# Shaping an antibody Fv against human NXNL2

The Fv covers a surface of human nucleoredoxin-like protein 2 (NXNL2) where exposed loops run between helices and short strands, ringed by arginines and lysines. Every structure and binding effect described here is a computational prediction, with no experimental measurement behind it.

Target sequence: MVDILGERHLVTCKGATVEAEAALQNKVVALYFAAARCAPSRDFTPLLCDFYTALVAEARRPAPFEVVFVSADGSSQEMLDFMRELHGAWLALPFHDPYRHELRKRYNVTAIPKLVIVKQNGEVITNKGRKQIRERGLACFQDWVEAADIFQNFSV

Starting Fv: VH: QVQLVQSGAEVKKPGSSVKVSCKASGGTFDSYAIHWVRQAPGQGLEWMGEIIPWFGTADYNQRFKGRVTITADESTSTAYMELSSLRSEDTAVYYCARDSEYYDYAFDIWGQGTLVTVSS VL: DIVMTQTPLSLSVTPGQPASISCRSSQSLLYSDGETYLHWYLQKPGQSPQLLIYEVSNRFSGVPDRFSGSGSGTDFTLKISRVEAEDVGVYYCMQSTEWPYTFGQGTKLEIK

In silico complex, binder last:
Amino acid sequence: MVDILGERHLVTCKGATVEAEAALQNKVVALYFAAARCAPSRDFTPLLCDFYTALVAEARRPAPFEVVFVSADGSSQEMLDFMRELHGAWLALPFHDPYRHELRKRYNVTAIPKLVIVKQNGEVITNKGRKQIRERGLACFQDWVEAADIFQNFSV
Amino acid sequence: QVQLVQSGAEVKKPGSSVKVSCKASGGTFDSYAIHWVRQAPGQGLEWMGEIIPWFGTADYNQRFKGRVTITADESTSTAYMELSSLRSEDTAVYYCARDSEYYDYAFDIWGQGTLVTVSS
Amino acid sequence: DIVMTQTPLSLSVTPGQPASISCRSSQSLLYSDGETYLHWYLQKPGQSPQLLIYEVSNRFSGVPDRFSGSGSGTDFTLKISRVEAEDVGVYYCMQSTEWPYTFGQGTKLEIK
Repeated sequence: MVDILGERHLVTCKGATVEAEAALQNKVVALYFAAARCAPSRDFTPLLCDFYTALVAEARRPAPFEVVFVSADGSSQEMLDFMRELHGAWLALPFHDPYRHELRKRYNVTAIPKLVIVKQNGEVITNKGRKQIRERGLACFQDWVEAADIFQNFSV
Repeated sequence: QVQLVQSGAEVKKPGSSVKVSCKASGGTFDSYAIHWVRQAPGQGLEWMGEIIPWFGTADYNQRFKGRVTITADESTSTAYMELSSLRSEDTAVYYCARDSEYYDYAFDIWGQGTLVTVSS
Repeated sequence: DIVMTQTPLSLSVTPGQPASISCRSSQSLLYSDGETYLHWYLQKPGQSPQLLIYEVSNRFSGVPDRFSGSGSGTDFTLKISRVEAEDVGVYYCMQSTEWPYTFGQGTKLEIK
């Protein structure tokens, strides 16, 4: 993930800071563009949480998968409240990091919620992650990990 | 059901400005982009620009940069397009249209159109 | 700017007969995410445009299955298997792969 997040820091919902490279290395990364005030975002976030939990938190061998929330919220407090209320135990760009706007432009995100699945080098695997999760559930992850060319054993 | 309702027809003189409104209903205004497209009488469609209210940014077709300003007011769920230094060739129907997350960069909902007539 | 060229500009069709409209772009519409952002709209007389087909071949909600889209790269086609009276209007292709978004000149469909 060096190419798109460089040496940046990410945050957890509890406010802990982690280095992006260490947290995302050798994983399929989902960039999640959303906001608390957006009803479709609030509608999708629990589904994404279930998907993430099944792959990562409750799996016998956790899948190589991470979500980075890119907030379109109006304040840091709105962002944190949203994460605590509906999000899974994934990561976010800090609210005050202006790189949120650079990621929006890089992936041409014009509407939210948007789930962009990317390789380690930032290349897009699919910009239809939300649709694929709704239609295919956990099965779509096999396609993502194959496209990312990440060799790991994991179970769901 | 989301609807885009535009302001009424206007008659303007050359050199003046016009500001057309586009009010969204039935959904969150700040979750999608609003685009502006015009159609001169008997002619095709021309994209003018967009606003992405949830990032507060607007992008313009270079042909109109300098004369067009696109804004949004999230509190009223209304987008605006202002075209300045009007000429007779600006006589057209002006549409707003929605670009939602479901149909990536296609316009799934259009306003009813606003006729702007520029005549001396 | 990507130039979109439609052919024919006008066609007149007997009800129940097929129709085919071509759209050619001046450069590939394949975007870096692997998707092709070529869309079709119908503008019925006196109405706003309405979405028919998005991303080459996907029918918009409520669009009859007699409408189909196909193509890749720079060459795209909209087909109507059996034209009905309600299909009259002007058909536009649009690309949204790169700014500025551009439309074809339109194809007017009339009933004989």

Numbering is sequential along each chain and follows no antibody scheme. Binder residues are marked heavy or light, and all others belong to the target.

At the start, heavy S31 and A33 form backbone hydrogen bonds with target I112 and T110, while heavy W54 lies against the same loop. Acidic side chains from both chains meet the surrounding positive charges. Each round is compared with the parent sequence, the best design up to that point.

## Round 1: heavy W54I/T57E

Heavy W54I/T57E, both in CDR-H2, greatly reduces predicted binding. In the parent sequence, the tryptophan rests against A72, R104 and V109 through I112, and hydrogen-bonds to the T110 backbone. Heavy T57 only grazes R104. Isoleucine is smaller and its side chain cannot donate that bond, which may matter, but the variant cannot be placed reliably on the target.

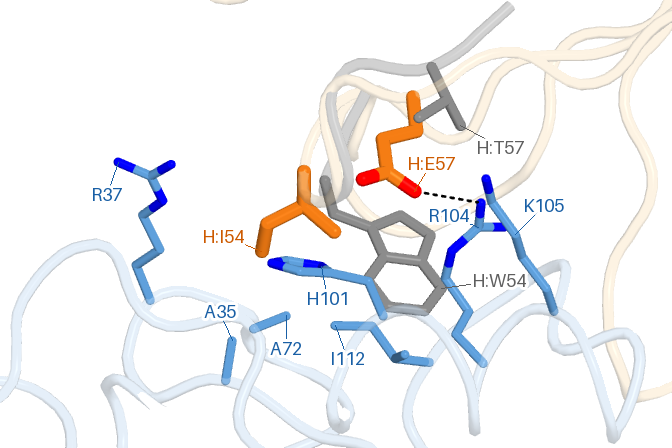
Heavy W54I/T57E near A72, R104 and I112, with old side chains gray, new ones orange and target residues blue. Here and below, any dashes link polar atoms that lie close in one sampled model; the discussion ignores those that don't recur across predictions.

## Round 2: heavy D30S/A33G/W54L

Heavy D30S/A33G/W54L is expected to hurt badly. In the parent's CDR-H1, heavy D30 contacts R37 and heavy A33 sits against T110. Glycine could loosen this loop just as leucine removes the broad indole ring, though no dependable complex emerges to show it. The parent sequence stays.

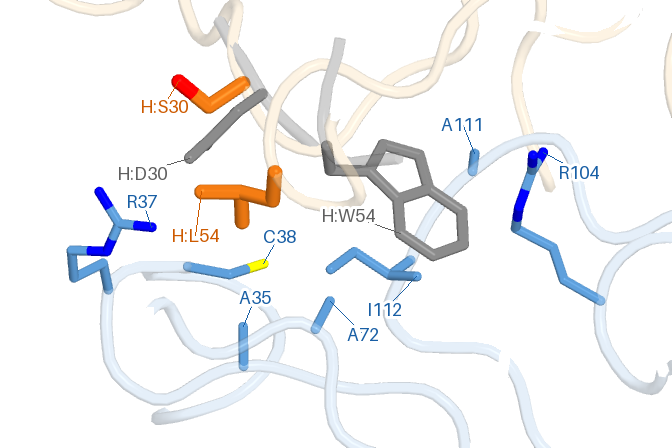
Heavy W54L and D30S with target R37, A72 and I112.

## Round 3: heavy D30S/W54I

With heavy D30S/W54I, predicted binding is again sharply reduced, and the binding mode is uncertain. Heavy A33 and T57 are intact this time, so replacing the aspartate beside R37 together with the tryptophan is enough to unsettle this parent.

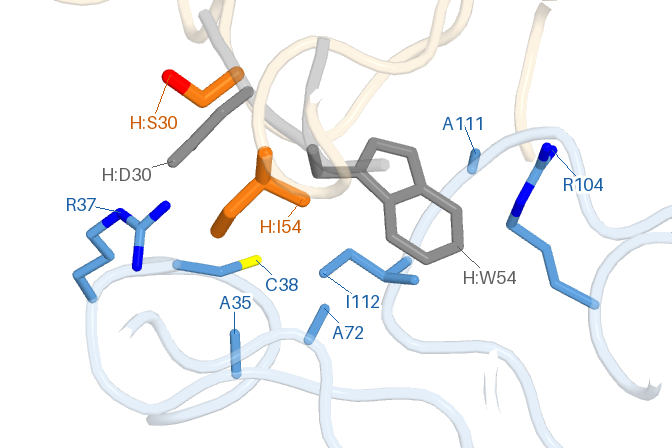
Heavy W54I and D30S beside target A35, R37 and I112.

## Round 4: heavy D30L/W54N and light E55Q

Combining heavy D30L/W54N with light E55Q reduces predicted binding by a wide margin. Asparagine offers little of tryptophan's surface, leucine removes a negative charge near R37, and glutamine cannot keep the CDR-L2 salt bridge to K128. Any of these could contribute, and the new contacts are unresolved. The starting Fv remains the parent.

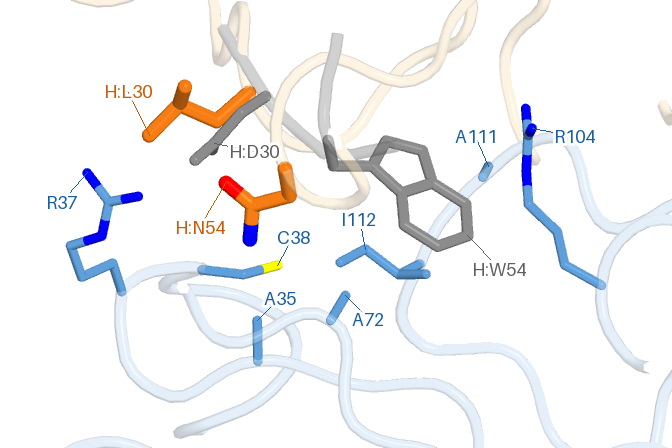
Heavy W54N and D30L near target R37, R104 and I112.

## Round 5: heavy D30S/E50V/W54I/Y105W

Heavy D30S/E50V/W54I/Y105W improves predicted binding and becomes the parent sequence. Heavy I54 settles against A35, R37 and I112, while heavy F55 gains V109 and I112 and leaves H101. Heavy S30 makes only glancing contact, and heavy V50 has no lasting partner. In CDR-H3, heavy W105 keeps the tyrosine's contacts with N108 and T110, including the hydrogen bond to the N108 backbone.

The only difference from round 3 is heavy E50V/Y105W, so that pair compensates for the other two changes. The larger ring may brace the target loop better, but it is not tested alone.

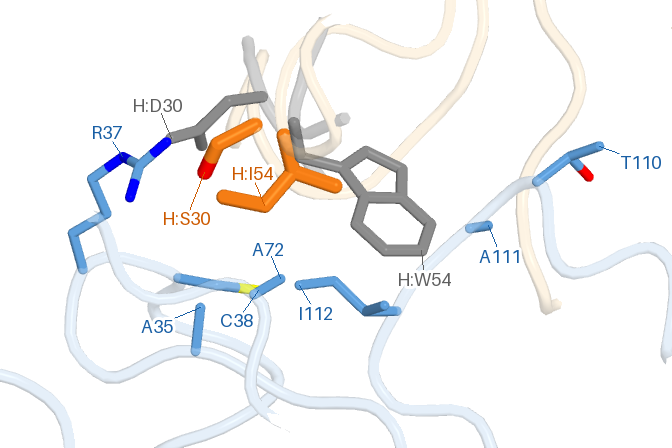
Heavy W54I and D30S with target A35, R37, T110 and I112.

## Round 6: heavy V50E/D104E

Predicted binding is essentially unchanged by heavy V50E/D104E, and the parent is kept. Heavy D104 forms salt bridges with K128 and K131, whereas the longer glutamate pairs with K114, perhaps an even trade among lysines. The restored heavy E50 just brushes R104, N108 and T110.

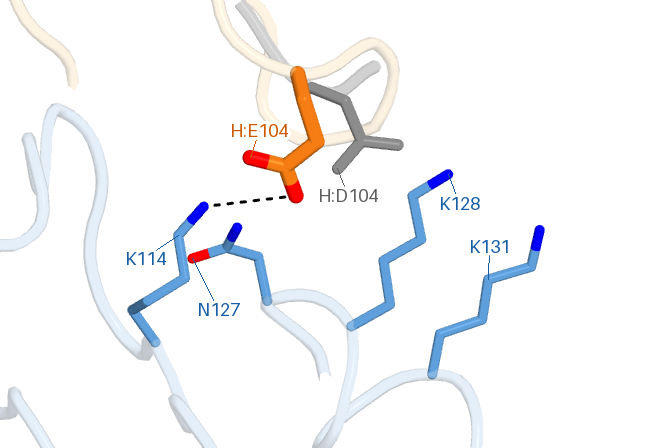
Heavy D104E among target K114, K128 and K131.

## Round 7: heavy S31M/I54Q/F55Y

Heavy S31M/I54Q/F55Y is expected to hurt severely and is dropped. In the parent, heavy S31 touches P40 and bonds to the I112 backbone, heavy I54 also meets I112, and heavy F55 lies against A72, R104, V109 and I112. Bulk at the serine or polarity at the other two positions may suit this largely nonpolar patch poorly, but there is no trustworthy complex to check.

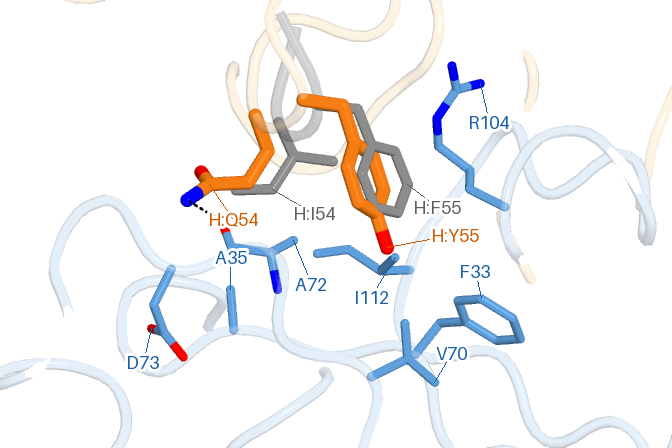
Heavy F55Y and I54Q near target F33, A72 and I112.

## Round 8: heavy V50E and light W99Y/Y101W

After heavy V50E with light W99Y/Y101W, predicted binding is slightly reduced. In CDR-L3, light Y99 makes a hydrogen bond to N108 where tryptophan had only faint contact. Light W101 and heavy E50 scarcely reach the target. Contacts with P40 disappear while others form, leaving no clear explanation for the small decline. The parent stands.

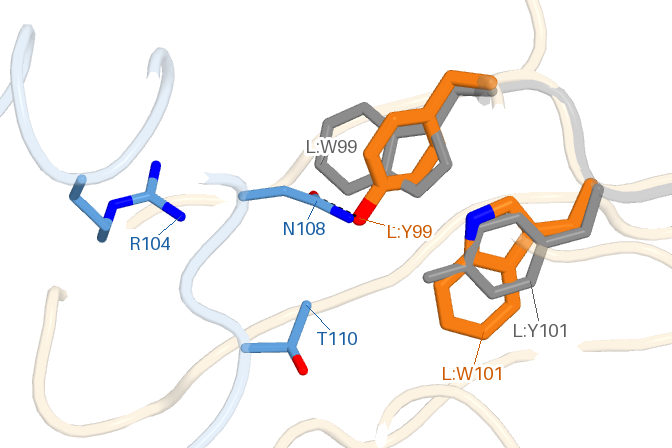
Light W99Y/Y101W beside target R104, N108 and T110.

## Round 9: heavy V50E/Y102E/Y103G

Heavy V50E/Y102E/Y103G greatly improves predicted binding and is carried forward. Direct contacts do not explain the gain: heavy E102 loses the tyrosine's contact with R130, heavy position 103 has no stable partner before or after, and heavy E50 only skims the surface.

Elsewhere, heavy S31 and Y32 close against target I112 and A111, and heavy T57 hydrogen-bonds to R104. Added negative charge may complement this basic surface, and glycine may let CDR-H3 relax, but their effects cannot be separated.

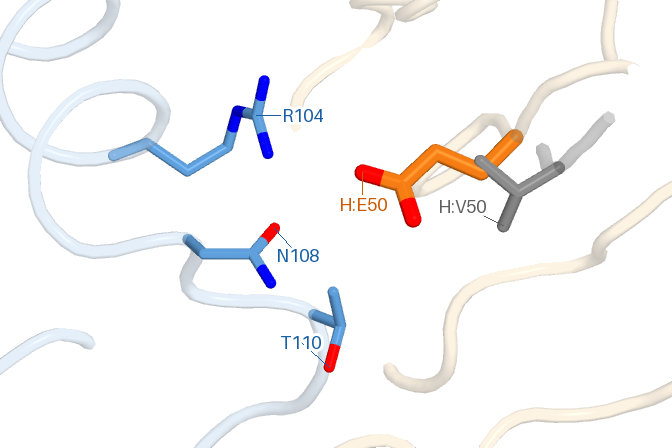
Heavy V50E with target R104, N108 and T110.

## Round 10: heavy G103S and light W99Y

Predicted binding is reduced by heavy G103S with light W99Y, so neither is kept. In this parent, light W99 lies against K105 and N108 and hydrogen-bonds to the latter. The smaller tyrosine retains only the N108 contact, without the bond, and heavy S103 finds no steady partner. The heavy D59 salt bridge to R104 and the light Y101 bond to N108 also vanish, which may add to the cost.

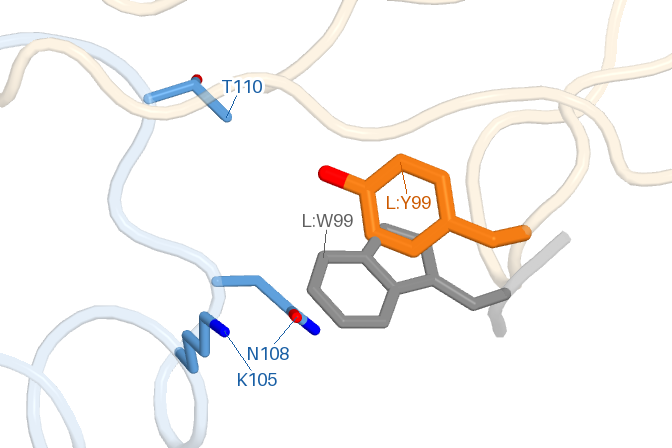
Light W99Y near target K105, N108 and T110.

## Round 11: heavy E101G/G103S

Heavy E101G/G103S is expected to hurt a little and is set aside. Neither old residue contacts the target consistently. The new serine touches K128 and bonds to the N127 backbone, and heavy E102 pairs with R130, but heavy D104 loses its salt bridge to K128. That loss, or reduced negative charge, may outweigh the gains.

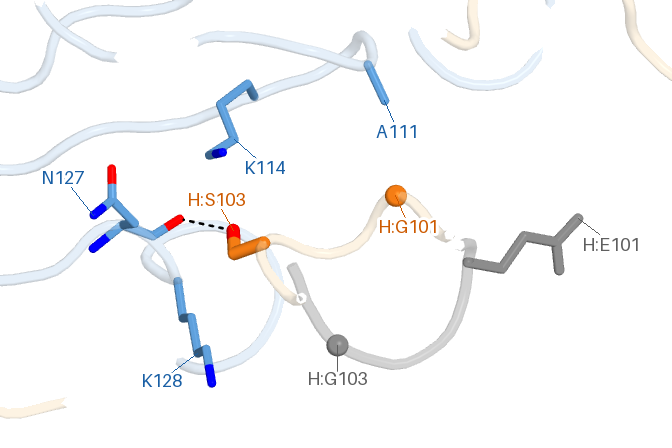
Heavy G103S and E101G near target A111, N127 and K128, with the old binder laid onto the new pose.

## Round 12: heavy F55W/S100T

With heavy F55W/S100T, predicted binding is improved, giving a new parent sequence. The phenylalanine contacts F33, A72, R104 and I112. Tryptophan gives up I112 but extends to V70, S71, R100 and H101, apparently filling the space between strand and helix more fully.

Heavy T100 gains only a faint touch on A111. Nearby, however, the heavy E102 and G103 backbones now bond to K114, and heavy E102 pairs with R134. Either change could be responsible for the improvement.

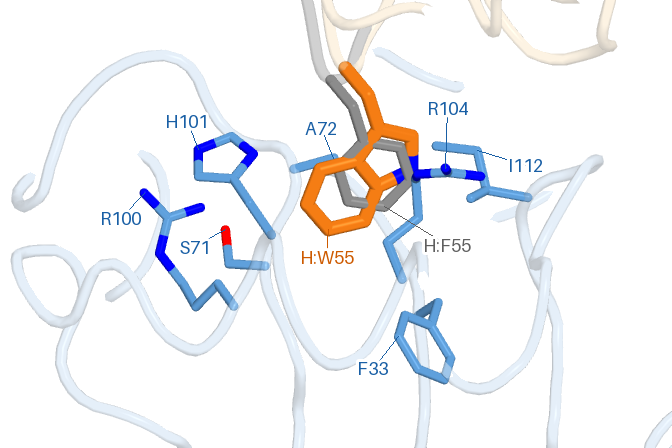
Heavy F55W among target F33, S71, A72, H101 and R104.

## Round 13: heavy I54V/T57E

Heavy I54V/T57E leaves predicted binding about level, and the parent stays. Valine keeps isoleucine's contacts with A72 and I112 and adds C38. Heavy E57 turns marginal contacts into a hydrogen bond with H101 and a salt bridge with R104. These may only repay the cost of shedding water, or offset the smaller valine.

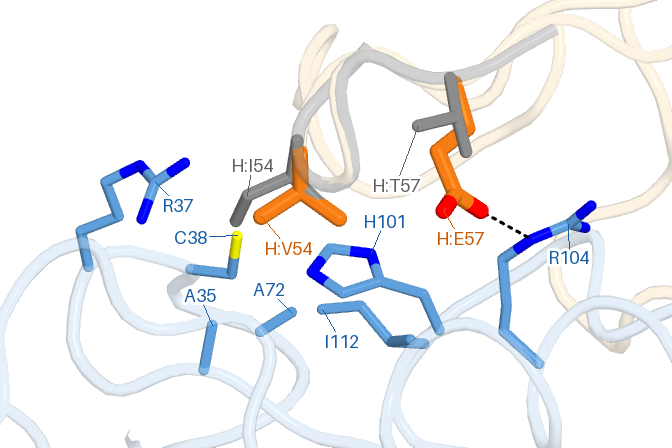
Heavy I54V/T57E with target R37, A72, H101 and R104.

## Round 14: heavy I52D

The single CDR-H2 change heavy I52D reduces predicted binding and is not adopted. Isoleucine lies against both R104 and T110. Aspartate gains a salt bridge to R104, as does heavy E50, but loses T110. Nonpolar cover of the central loop seems to be worth more here than extra charge pairing.

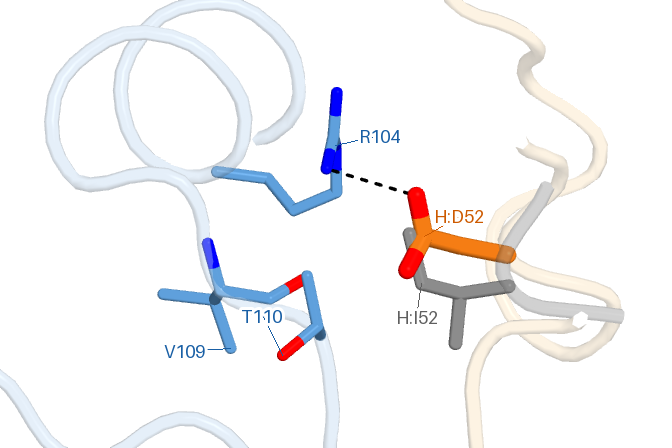
Heavy I52D beside target R104, V109 and T110.

## Heavy D30S/W54I/F55W/S100T/Y102E/Y103G/Y105W

The best design comes from round 12, with predicted binding greatly improved over the start. It accumulates the changes of rounds 5, 9 and 12, with heavy position 50 back at glutamate and the light chain unaltered.

Final Fv: VH: QVQLVQSGAEVKKPGSSVKVSCKASGGTFSSYAIHWVRQAPGQGLEWMGEIIPIWGTADYNQRFKGRVTITADESTSTAYMELSSLRSEDTAVYYCARDTEEGDWAFDIWGQGTLVTVSS VL: DIVMTQTPLSLSVTPGQPASISCRSSQSLLYSDGETYLHWYLQKPGQSPQLLIYEVSNRFSGVPDRFSGSGSGTDFTLKISRVEAEDVGVYYCMQSTEWPYTFGQGTKLEIK

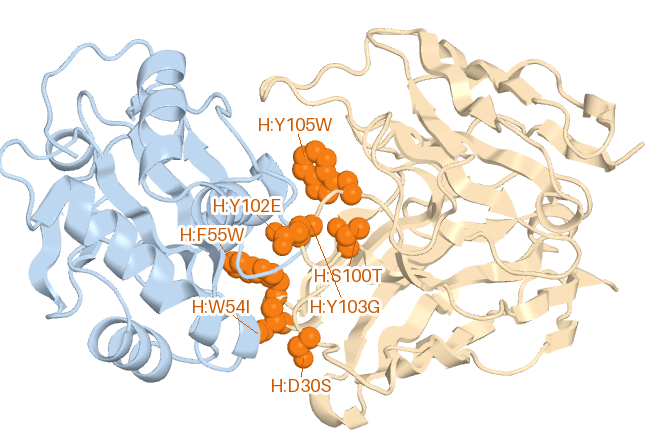
The final complex, with the target pale blue, the binder pale orange and side chains that differ from the start as orange spheres.

## What NXNL2 wants from a binder

The predictions favor a grip on the N108 to I112 loop, with backbone bonds from small heavy S31 and A33, a polar bond from heavy D99, and cover from nonpolar heavy I52 and aromatic heavy W105. Beside it, they favor tryptophan at heavy 55 and light 99. A branched aliphatic residue serves at heavy 54, though only in designs that also carry heavy W105.

At the rim, acids suit the basic target: heavy D59, E74 and E102 meet target R104, R37 and R134, while heavy D104 and light E55 meet K128. Glycine appears preferable to serine at heavy 103, although that change is never isolated.

The predictions argue against aspartate at heavy 52, replacing heavy W54 without compensating changes, and combining bulk at heavy 31 with more polar residues at heavy 54 and 55. An added salt bridge does not by itself ensure better predicted binding.